How does a small protein hold on to a surface that mixes acidic side chains with patches of hydrocarbon? This site on a DAC domain-containing protein poses that problem across helices and loops: glutamates and aspartates need water or polar partners, while a nearby tyrosine and methionine offer nonpolar contact. Every structure and effect described here comes from computer prediction, not measurement.

Target: MAAQPTDDRMSDSIERPSPTDAEREAAPESAVLDRIRGCVEDVSLAFDRWDDAHVRGPGLYVVIERDPTTAFSDPMGSNRWPVEDCPSVFDQSGALFEAAQSVAVACDGAVVVRSDGTVRPSMVRLTQLTEAEAEAVDQLPYADWMGTRHMSALETSTRDAVFAVVTLSEENGRVTVFRDGTYEDRQRGVLGEE

Starting binder: MAKLKSKKIPNSNYTVEELIEIAIDFLKEFLGEPDVKVKKVKVKDPPEFLGKGDSAVIVLETEDGKKYVAQFRKDKKNDRINIRILKMQ

The two are predicted to dock like this:
């Protein structure tokens, strides 16, 4: 086989640099978000069968807390993050990638990450806004491409205890960041370009 | 006008056609308009809800072009299905 350039972006994405202590102290949730978004994009880019209509890809659903609480979620049985292998998103990027990939193919629940980057062992099902909660927030930009996970992520992103939610679509590999009741959606064609 | 409305229905193995009928009936309640006409229906995730899944989404477009979403989510603890309806942007 002829020599082919390796994709150094995939290697660089797996081994992303950690933020400095000062960066984590100044904006800890933002550092967690950047780390998680990069990892989720790497999981999307690593899967090569998105064009196969008969195969579902990896799916991820990650909540980044602002404050510790369970008000936005219910326990989801035996779905667990492998904390013994990857207790923090700031440890080695290879460990984070492997943990995220294993969860993305085996689990349906949402991963919960604390503002300091430690990952809660139990995965959760996100609760929907009640009628009263919905009246307390601005009209949310629900779009017709959104499935159940996307709509739950959008709603959860309005909760005071939640900084952001990141989703990887098992249908097509798009990566979406939900914050404060709005979102930035990145289809696979643009992943890894930043 | 309310941003969303919710109700519960019995847990059952509804057909896709039954889910659509339930969604349209709930839209009429949500709008307070028993004569509203729906011109397009888009069903998302129907195999999962009709079989093994916990949730489904039905998008309803009325003749005036406005879009609404009916969300179905199984509540296994209480043996019910929660339905929410809301307006899309």
């Amino acid at each position: 086989m002829a020599a082919q350039p390796t994709d150094d972006r995939m290697s660089d994405s797996i081994e992303r640099p950690s933020p400095t202590d000062a960066e984590r102290e100044a904006a800890p949730e933002s550092a967690v978000l950047d780390r998680i978004r990069g990892c989720v994009e790497d999981v999307s880019l690593a899967f090569d069968r998105w064009d196969d209509a008969h195969v579902r890809g990896p799916g991820l659903y990650v909540v980044i807390e602002r404050d510790p609480t369970t008000a936005f979620s219910d326990p989801m049985g035996s779905n667990r993050w492998p904390v013994e292998d990857c207790p923090s998103v700031f440890d080695q990027s290879g460990a984070l990638f492997e943990a995220a990939q294993s969860v993305a193919v085996a689990c349906d629940g949402a991963v919960v990450v604390r503002s300091d980057g430690t990952v809660r062992p139990s995965m959760v099902r996100l609760t929907q806004l009640t009628e009263a909660e919905a009246e307390a927030v601005d009209q949310l930009p629900y779009a017709d491409w959104m499935g159940t996970r996307h709509m739950s992520a959008l709603e959860t992103s309005t909760r005071d205890a939640v900084f952001a939610v990141v989703t990887l679509s098992e249908e097509n590999g798009r990566v979406t960041v939900f914050r404060d009741g709005t979102y930035e959606d990145r289809q696979r064609g643009v992943l890894g370009e930043e | 006008m309310a941003k969303l409305k919710s109700k519960k229905i019995p847990n059952s193995n509804y057909t896709v056609e039954e889910l659509i009928e339930i969604a349209i009936d709930f839209l009429k309640e949500f709008l307070g308009e028993p004569d509203v006409k729906v011109k397009k229906v888009k069903v998302k995730d129907p195999p999962e809800f009709l079989g093994k899944g916990d949730s489904a989404v039905i998008v309803l477009e009325t003749e005036d072009g406005k879009k609404y979403v009916a969300q179905f989510r199984k509540d296994k603890k209480n043996d019910r299905i929660n339905i929410r309806i809301l307006k899309m942007q």

All mutations are in the binder, and residues numbered above 89 belong to the target. Each variant is built on and compared with the incumbent, the best design so far.

Does Q71->Y + L86->K confer improved recognition of the target? No, predicted recognition is far worse. In the starting design, Q71 on the fourth strand lies against M151, and L86 on the fifth against Y142. The variant has no reliable placement. A bulky ring or a new charge could disturb this nonpolar patch, but their effects cannot be separated.

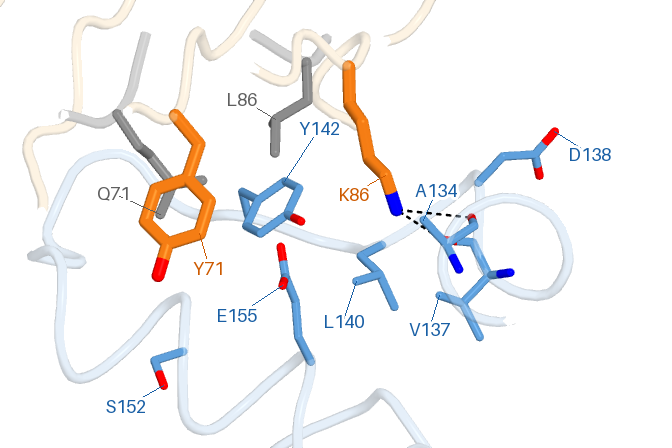
Q71->Y + L86->K near target Y142, S152 and E155, with old side chains gray, new ones orange and target residues blue. Throughout, dashed lines are the polar contacts of just the one model drawn; only those that persist from model to model count as bonds in the text.

Does the K3->N + L4->N variant weaken or strengthen association with the target? It greatly weakens the predicted association. Loop residue K3 hydrogen-bonds to the backbone of A134 and V137, while L4 on the first strand rests against E131 and A134. No dependable pose remains, perhaps because short, polar asparagines supply neither lysine's reach nor leucine's nonpolar surface.

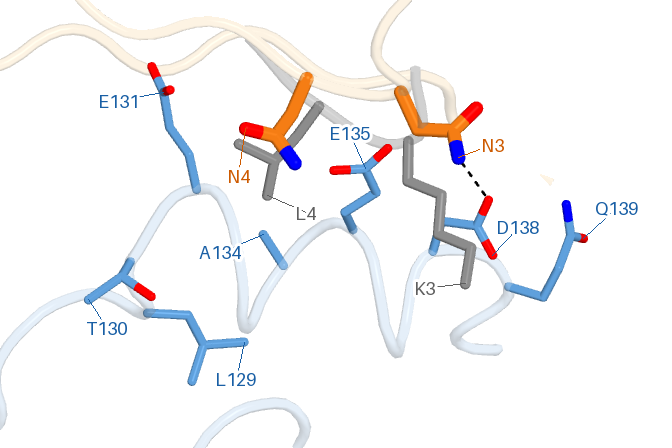
K3->N + L4->N near target E131, A134 and E135.

Could L4->I cost the binder some of its grip? No, the modelled grip stays about as before. Isoleucine keeps the A134 contact but leaves E131, and K3 loses its hydrogen bond to A134. A similar hydrophobic side chain apparently suffices, though the incumbent keeps leucine.

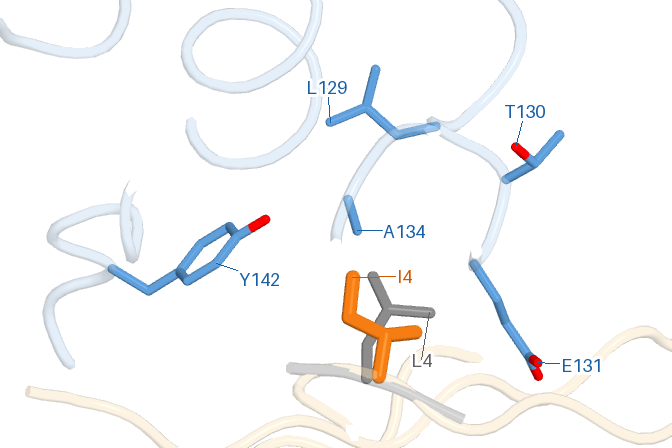
L4->I beside target E131 and A134.

Is Y68->L + Q71->M worth making? Probably not; binding is predicted to fall sharply. Both sit on the fourth strand, where Y68 has no lasting target contact and Q71 meets M151. The variant cannot be placed with confidence. Losing tyrosine might unsettle the binder's fold, or position 71 might need a polar tip.

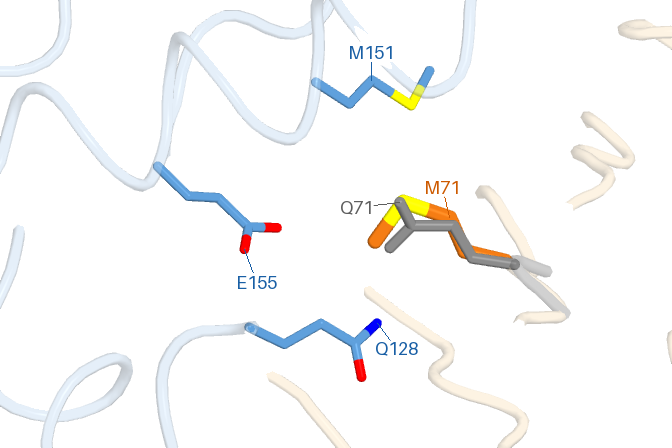
Q71->M near target Q128, M151 and E155.

Does A2->P + L4->A improve recognition? No, predicted recognition worsens. A2, in the opening loop, only grazes E135, whereas L4 lies against the helix bearing E131 and A134. The new pose is uncertain. Alanine may be too small to replace leucine, although proline's share is unresolved.

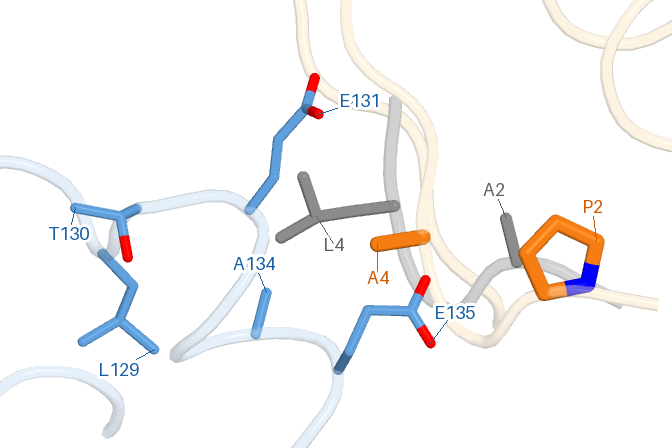
A2->P + L4->A near target E131, A134 and E135.

Does V59->M + R73->W weaken or strengthen the association? It strengthens it in the prediction, and this variant becomes the incumbent. On the third strand, methionine reaches D144, where valine had no steady contact. On the fourth, tryptophan keeps arginine's contact with Q128, gives up a hydrogen bond to the L126 backbone and removes a positive charge from beside target R125. Added packing and reduced repulsion could both help. Elsewhere, binder S6 gains a hydrogen bond to E131 and D45 settles against T148, while K3 and L4 lose some helix contacts.

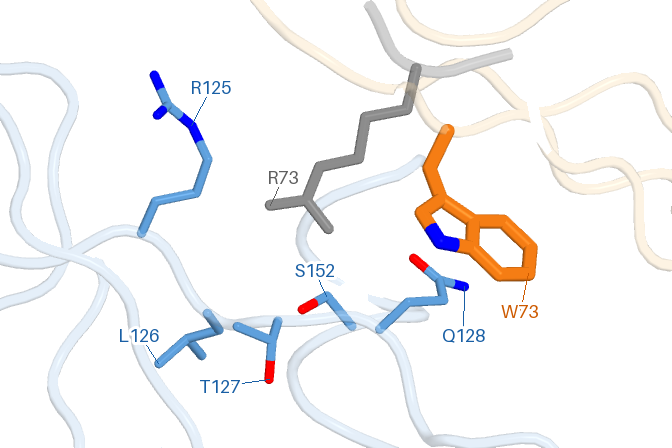
R73->W near target R125, L126 and Q128.

Could S6->T + K44->R loosen the grip? No, the predicted grip is essentially unchanged. Threonine on the first strand preserves serine's hydrogen bond to E131. Arginine on the second stays against G147, adding hydrogen bonds to the W145 and M146 backbone and a salt bridge to E171. The extra contacts bring no evident gain, and neither mutation is kept.

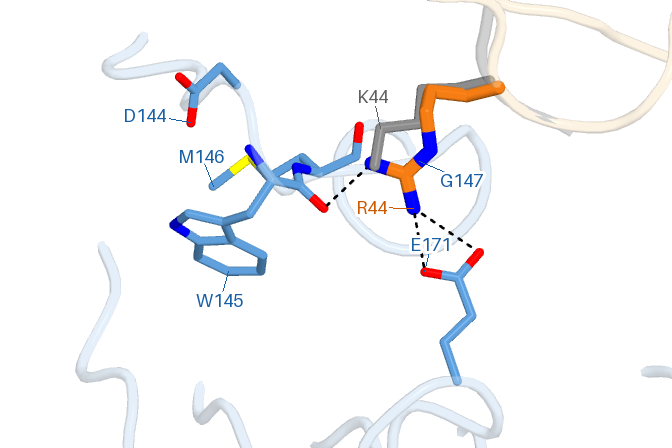
K44->R near target W145, M146, G147 and E171.

Would E48->L + R84->D be worthwhile? Probably not; a large fall in binding is predicted. Binder E48, in the second helix, has no stable target contact in the incumbent. R84, on the fifth strand, hydrogen-bonds to the L129 backbone and forms a salt bridge with E131. Aspartate can do neither and would face a like charge, which may explain why no credible pose emerges, though leucine could contribute.

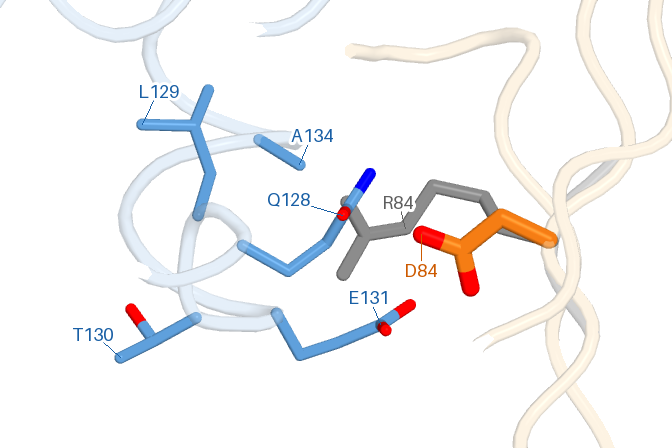
R84->D near target L129 and E131, with the variant overlaid on the earlier pose.

Does E48->Q + Q89->R give better recognition? No, recognition is predicted to worsen. Position 48 remains without steady contact. At the binder's tail, glutamine skims the loop from Q139 to Y142, while arginine settles against P141. Binder K5 gains a salt bridge to D138, but L4 leaves A134 and D54 leaves R125. Those losses may outweigh the gains.

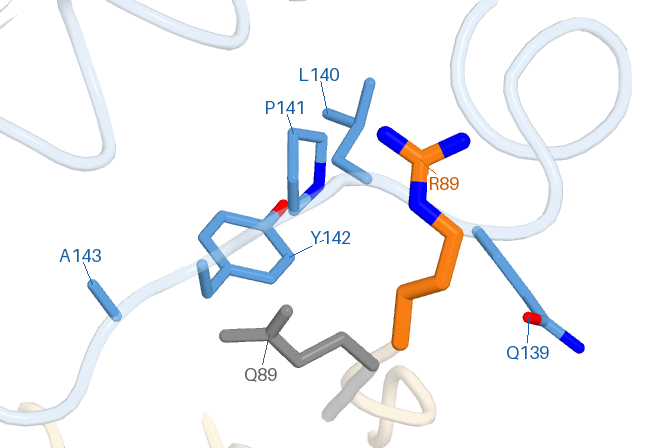
Q89->R beside the target loop containing P141 and Y142.

Does R84->E weaken or strengthen the association? It weakens the computed association severely. The arginine that engages L129 and E131 becomes an acid, and the variant has no trustworthy pose. Charge reversal here is damaging by itself, consistent with the aspartate variant and with a preference for a positive hydrogen-bond donor.

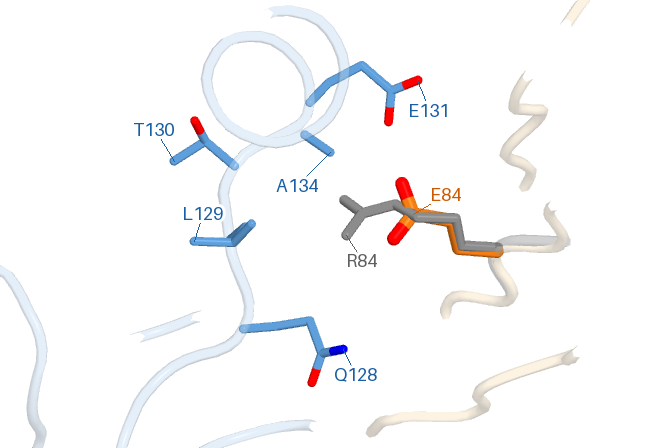
R84->E near target L129 and E131, with the variant superimposed on the earlier pose.

Could Q71->R + K76->I cost some grip? No, the expected grip is about the same. In the incumbent, Q71 hydrogen-bonds to Q128 and E155. Arginine instead lies along M151, hydrogen-bonds to S152 and pairs with E155. Isoleucine at loop position 76 removes a like charge near R125 but makes no lasting contact. R84 meanwhile loses its E131 salt bridge, possibly offsetting any benefit. The incumbent stands.

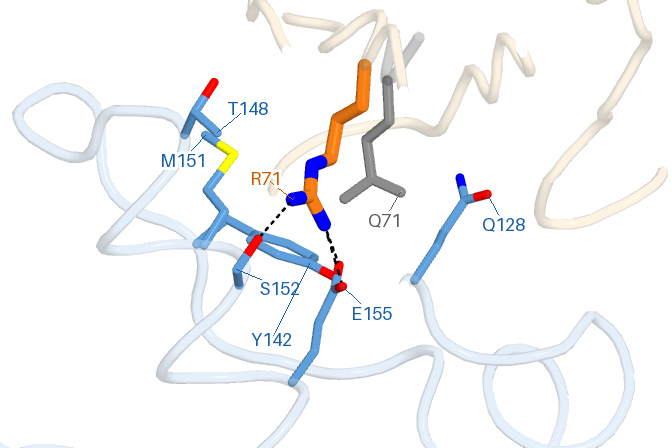
Q71->R near target M151, S152 and E155.

Is V69->L a useful change? Probably not; binding is predicted to fall. Both side chains touch M151 from the fourth strand. With leucine, K3 and L4 regain helix contacts, but S6 swaps its side-chain bond to E131 for a backbone one, D45 loses its packing against T148 and D54 leaves R125. The larger residue may nudge the binder out of its fit.

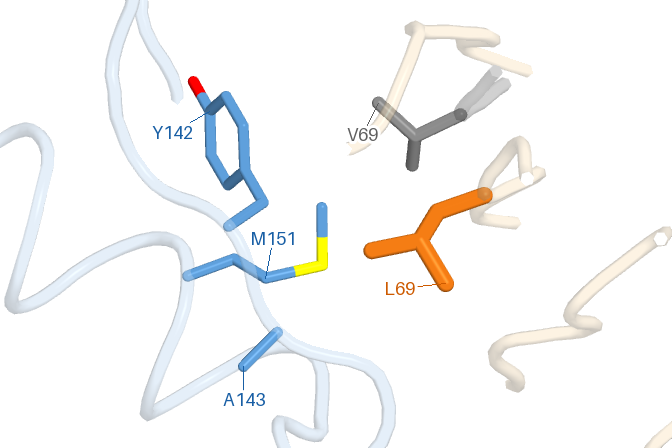
V69->L near target Y142 and M151.

Does A56->V + K76->Y confer improved recognition? No, modelled recognition declines. Binder A56, on the third strand, brushes T148, but neither valine nor tyrosine holds a target contact. Although K3 and L4 recover helix contacts, D45 loses its hydrogen bonds to T148 and K44 leaves G147. Added bulk may displace this edge, and removing the charge near R125 again yields no net gain.

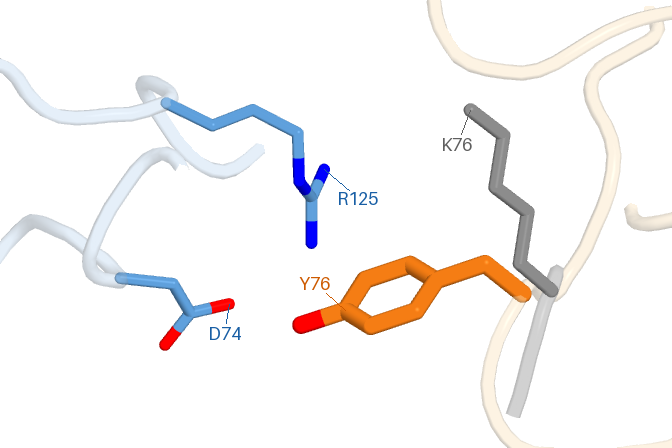
K76->Y near target D74 and R125, with the old binder overlaid on the new pose.

Does A2->P + L86->R weaken or strengthen the association? The predicted association strengthens, and both mutations enter the incumbent. Position 2 has no steady contact before or after. Arginine lies against Y142 as leucine did, and K3 gains a salt bridge to D138. Arginine may suit an aromatic ring in acidic surroundings, or proline may steady the loop carrying K3. Both proline here and a positive charge at 86 appeared in poorer variants, so those losses may have come from the accompanying mutations.

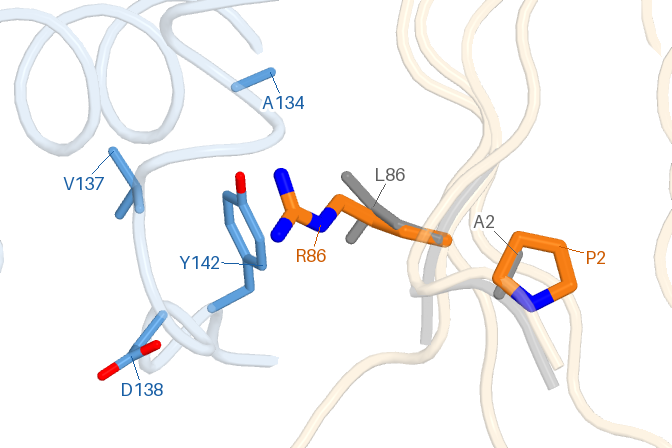
A2->P + L86->R near target D138 and Y142.

Could K67->L cost the binder some grip? No, the predicted grip holds about level. This fourth-strand lysine forms a salt bridge with D144, which leucine cannot replace. Binder K42 comes against D144, perhaps compensating. The bridge seems dispensable, but the incumbent retains K67.

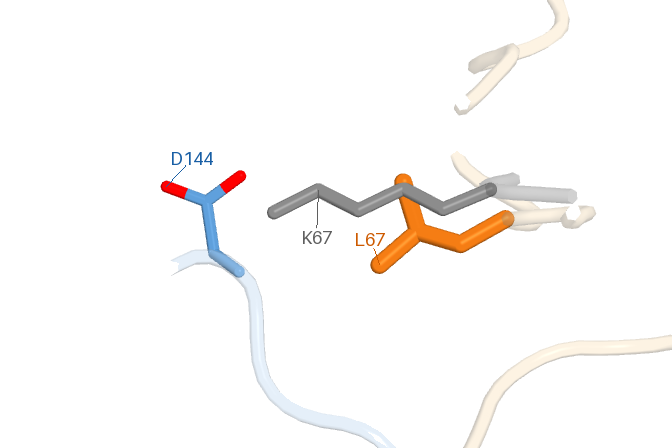
K67->L near target D144.

Is V57->A worth making? Probably, yes. A gain in binding is predicted, and the variant becomes the incumbent. Valine on the third strand touches T148 and M151, while alanine touches only M151. The contacts alone do not explain the gain, though a smaller side chain may let the surfaces sit more comfortably together.

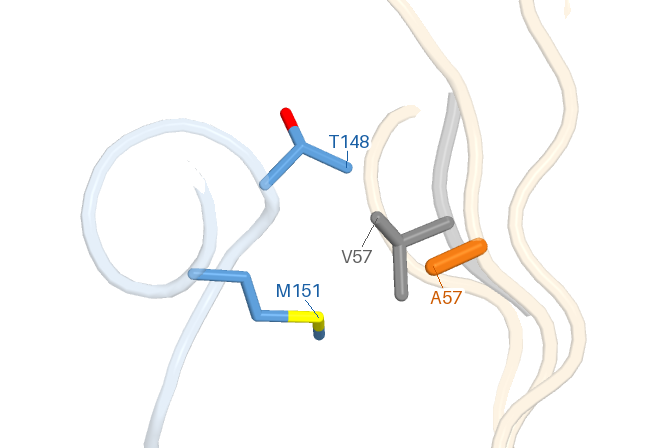
V57->A beside target T148 and M151.

Does R86->V confer improved recognition? No, predicted recognition is much worse. Valine still touches Y142, but the binder shifts. A57 leaves M151, M59 leaves D144 and L4 leaves E135, while Q71 meets M151 and R84 pairs with E155. Since leucine and arginine both work here, valine may simply be too short to support the pose.

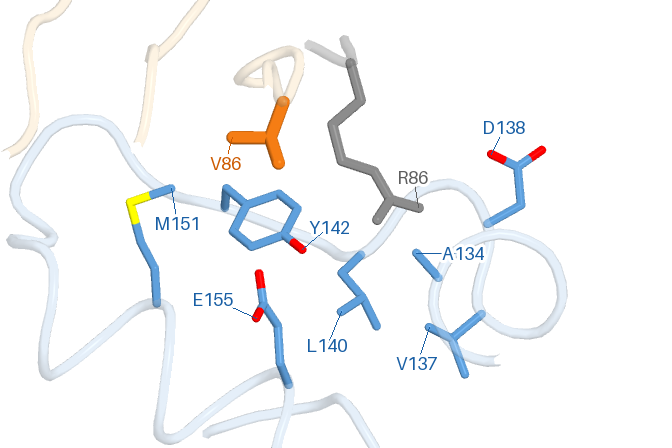
R86->V near target D138, L140 and Y142.

The best design overall carries A2->P + V57->A + V59->M + R73->W + L86->R. It has a confidently modelled interface and far better predicted binding than the start.

Final binder: MPKLKSKKIPNSNYTVEELIEIAIDFLKEFLGEPDVKVKKVKVKDPPEFLGKGDSAAIMLETEDGKKYVAQFWKDKKNDRINIRIRKMQ

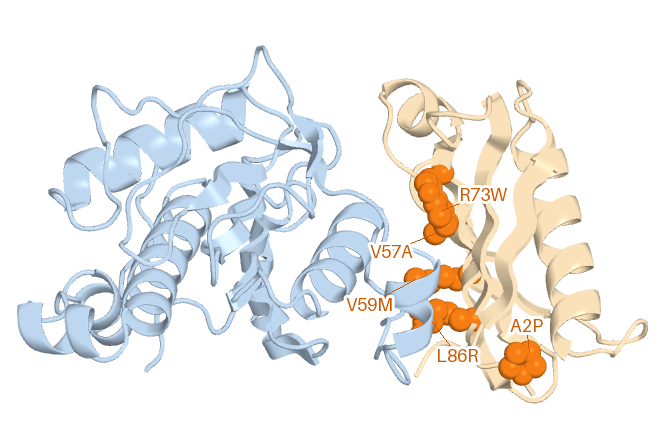
The final complex, with the target pale blue, the binder pale orange and side chains that differ from the start as orange spheres.

The predictions favor a close fit over target Y142 and M151, with alanine at binder position 57, valine at 69 and a long side chain, preferably arginine, at 86. Around that patch, they favor R84 facing L129 and E131, a polar hydrogen-bond donor at 71 facing E155, and leucine or isoleucine at 4 against A134. M59 against D144 and W73 against Q128 are supported as a pair.

At the edges of the final model, binder K3 pairs with D138, K42 with D144 and D54 with R125, while S6 hydrogen-bonds to E131 and D45 to T148. The predictions argue against acids at 84, valine at 86 and extra bulk at 57 or 69, and, less directly, against small or polar residues at 4. Additional salt bridges do not reliably improve predicted binding.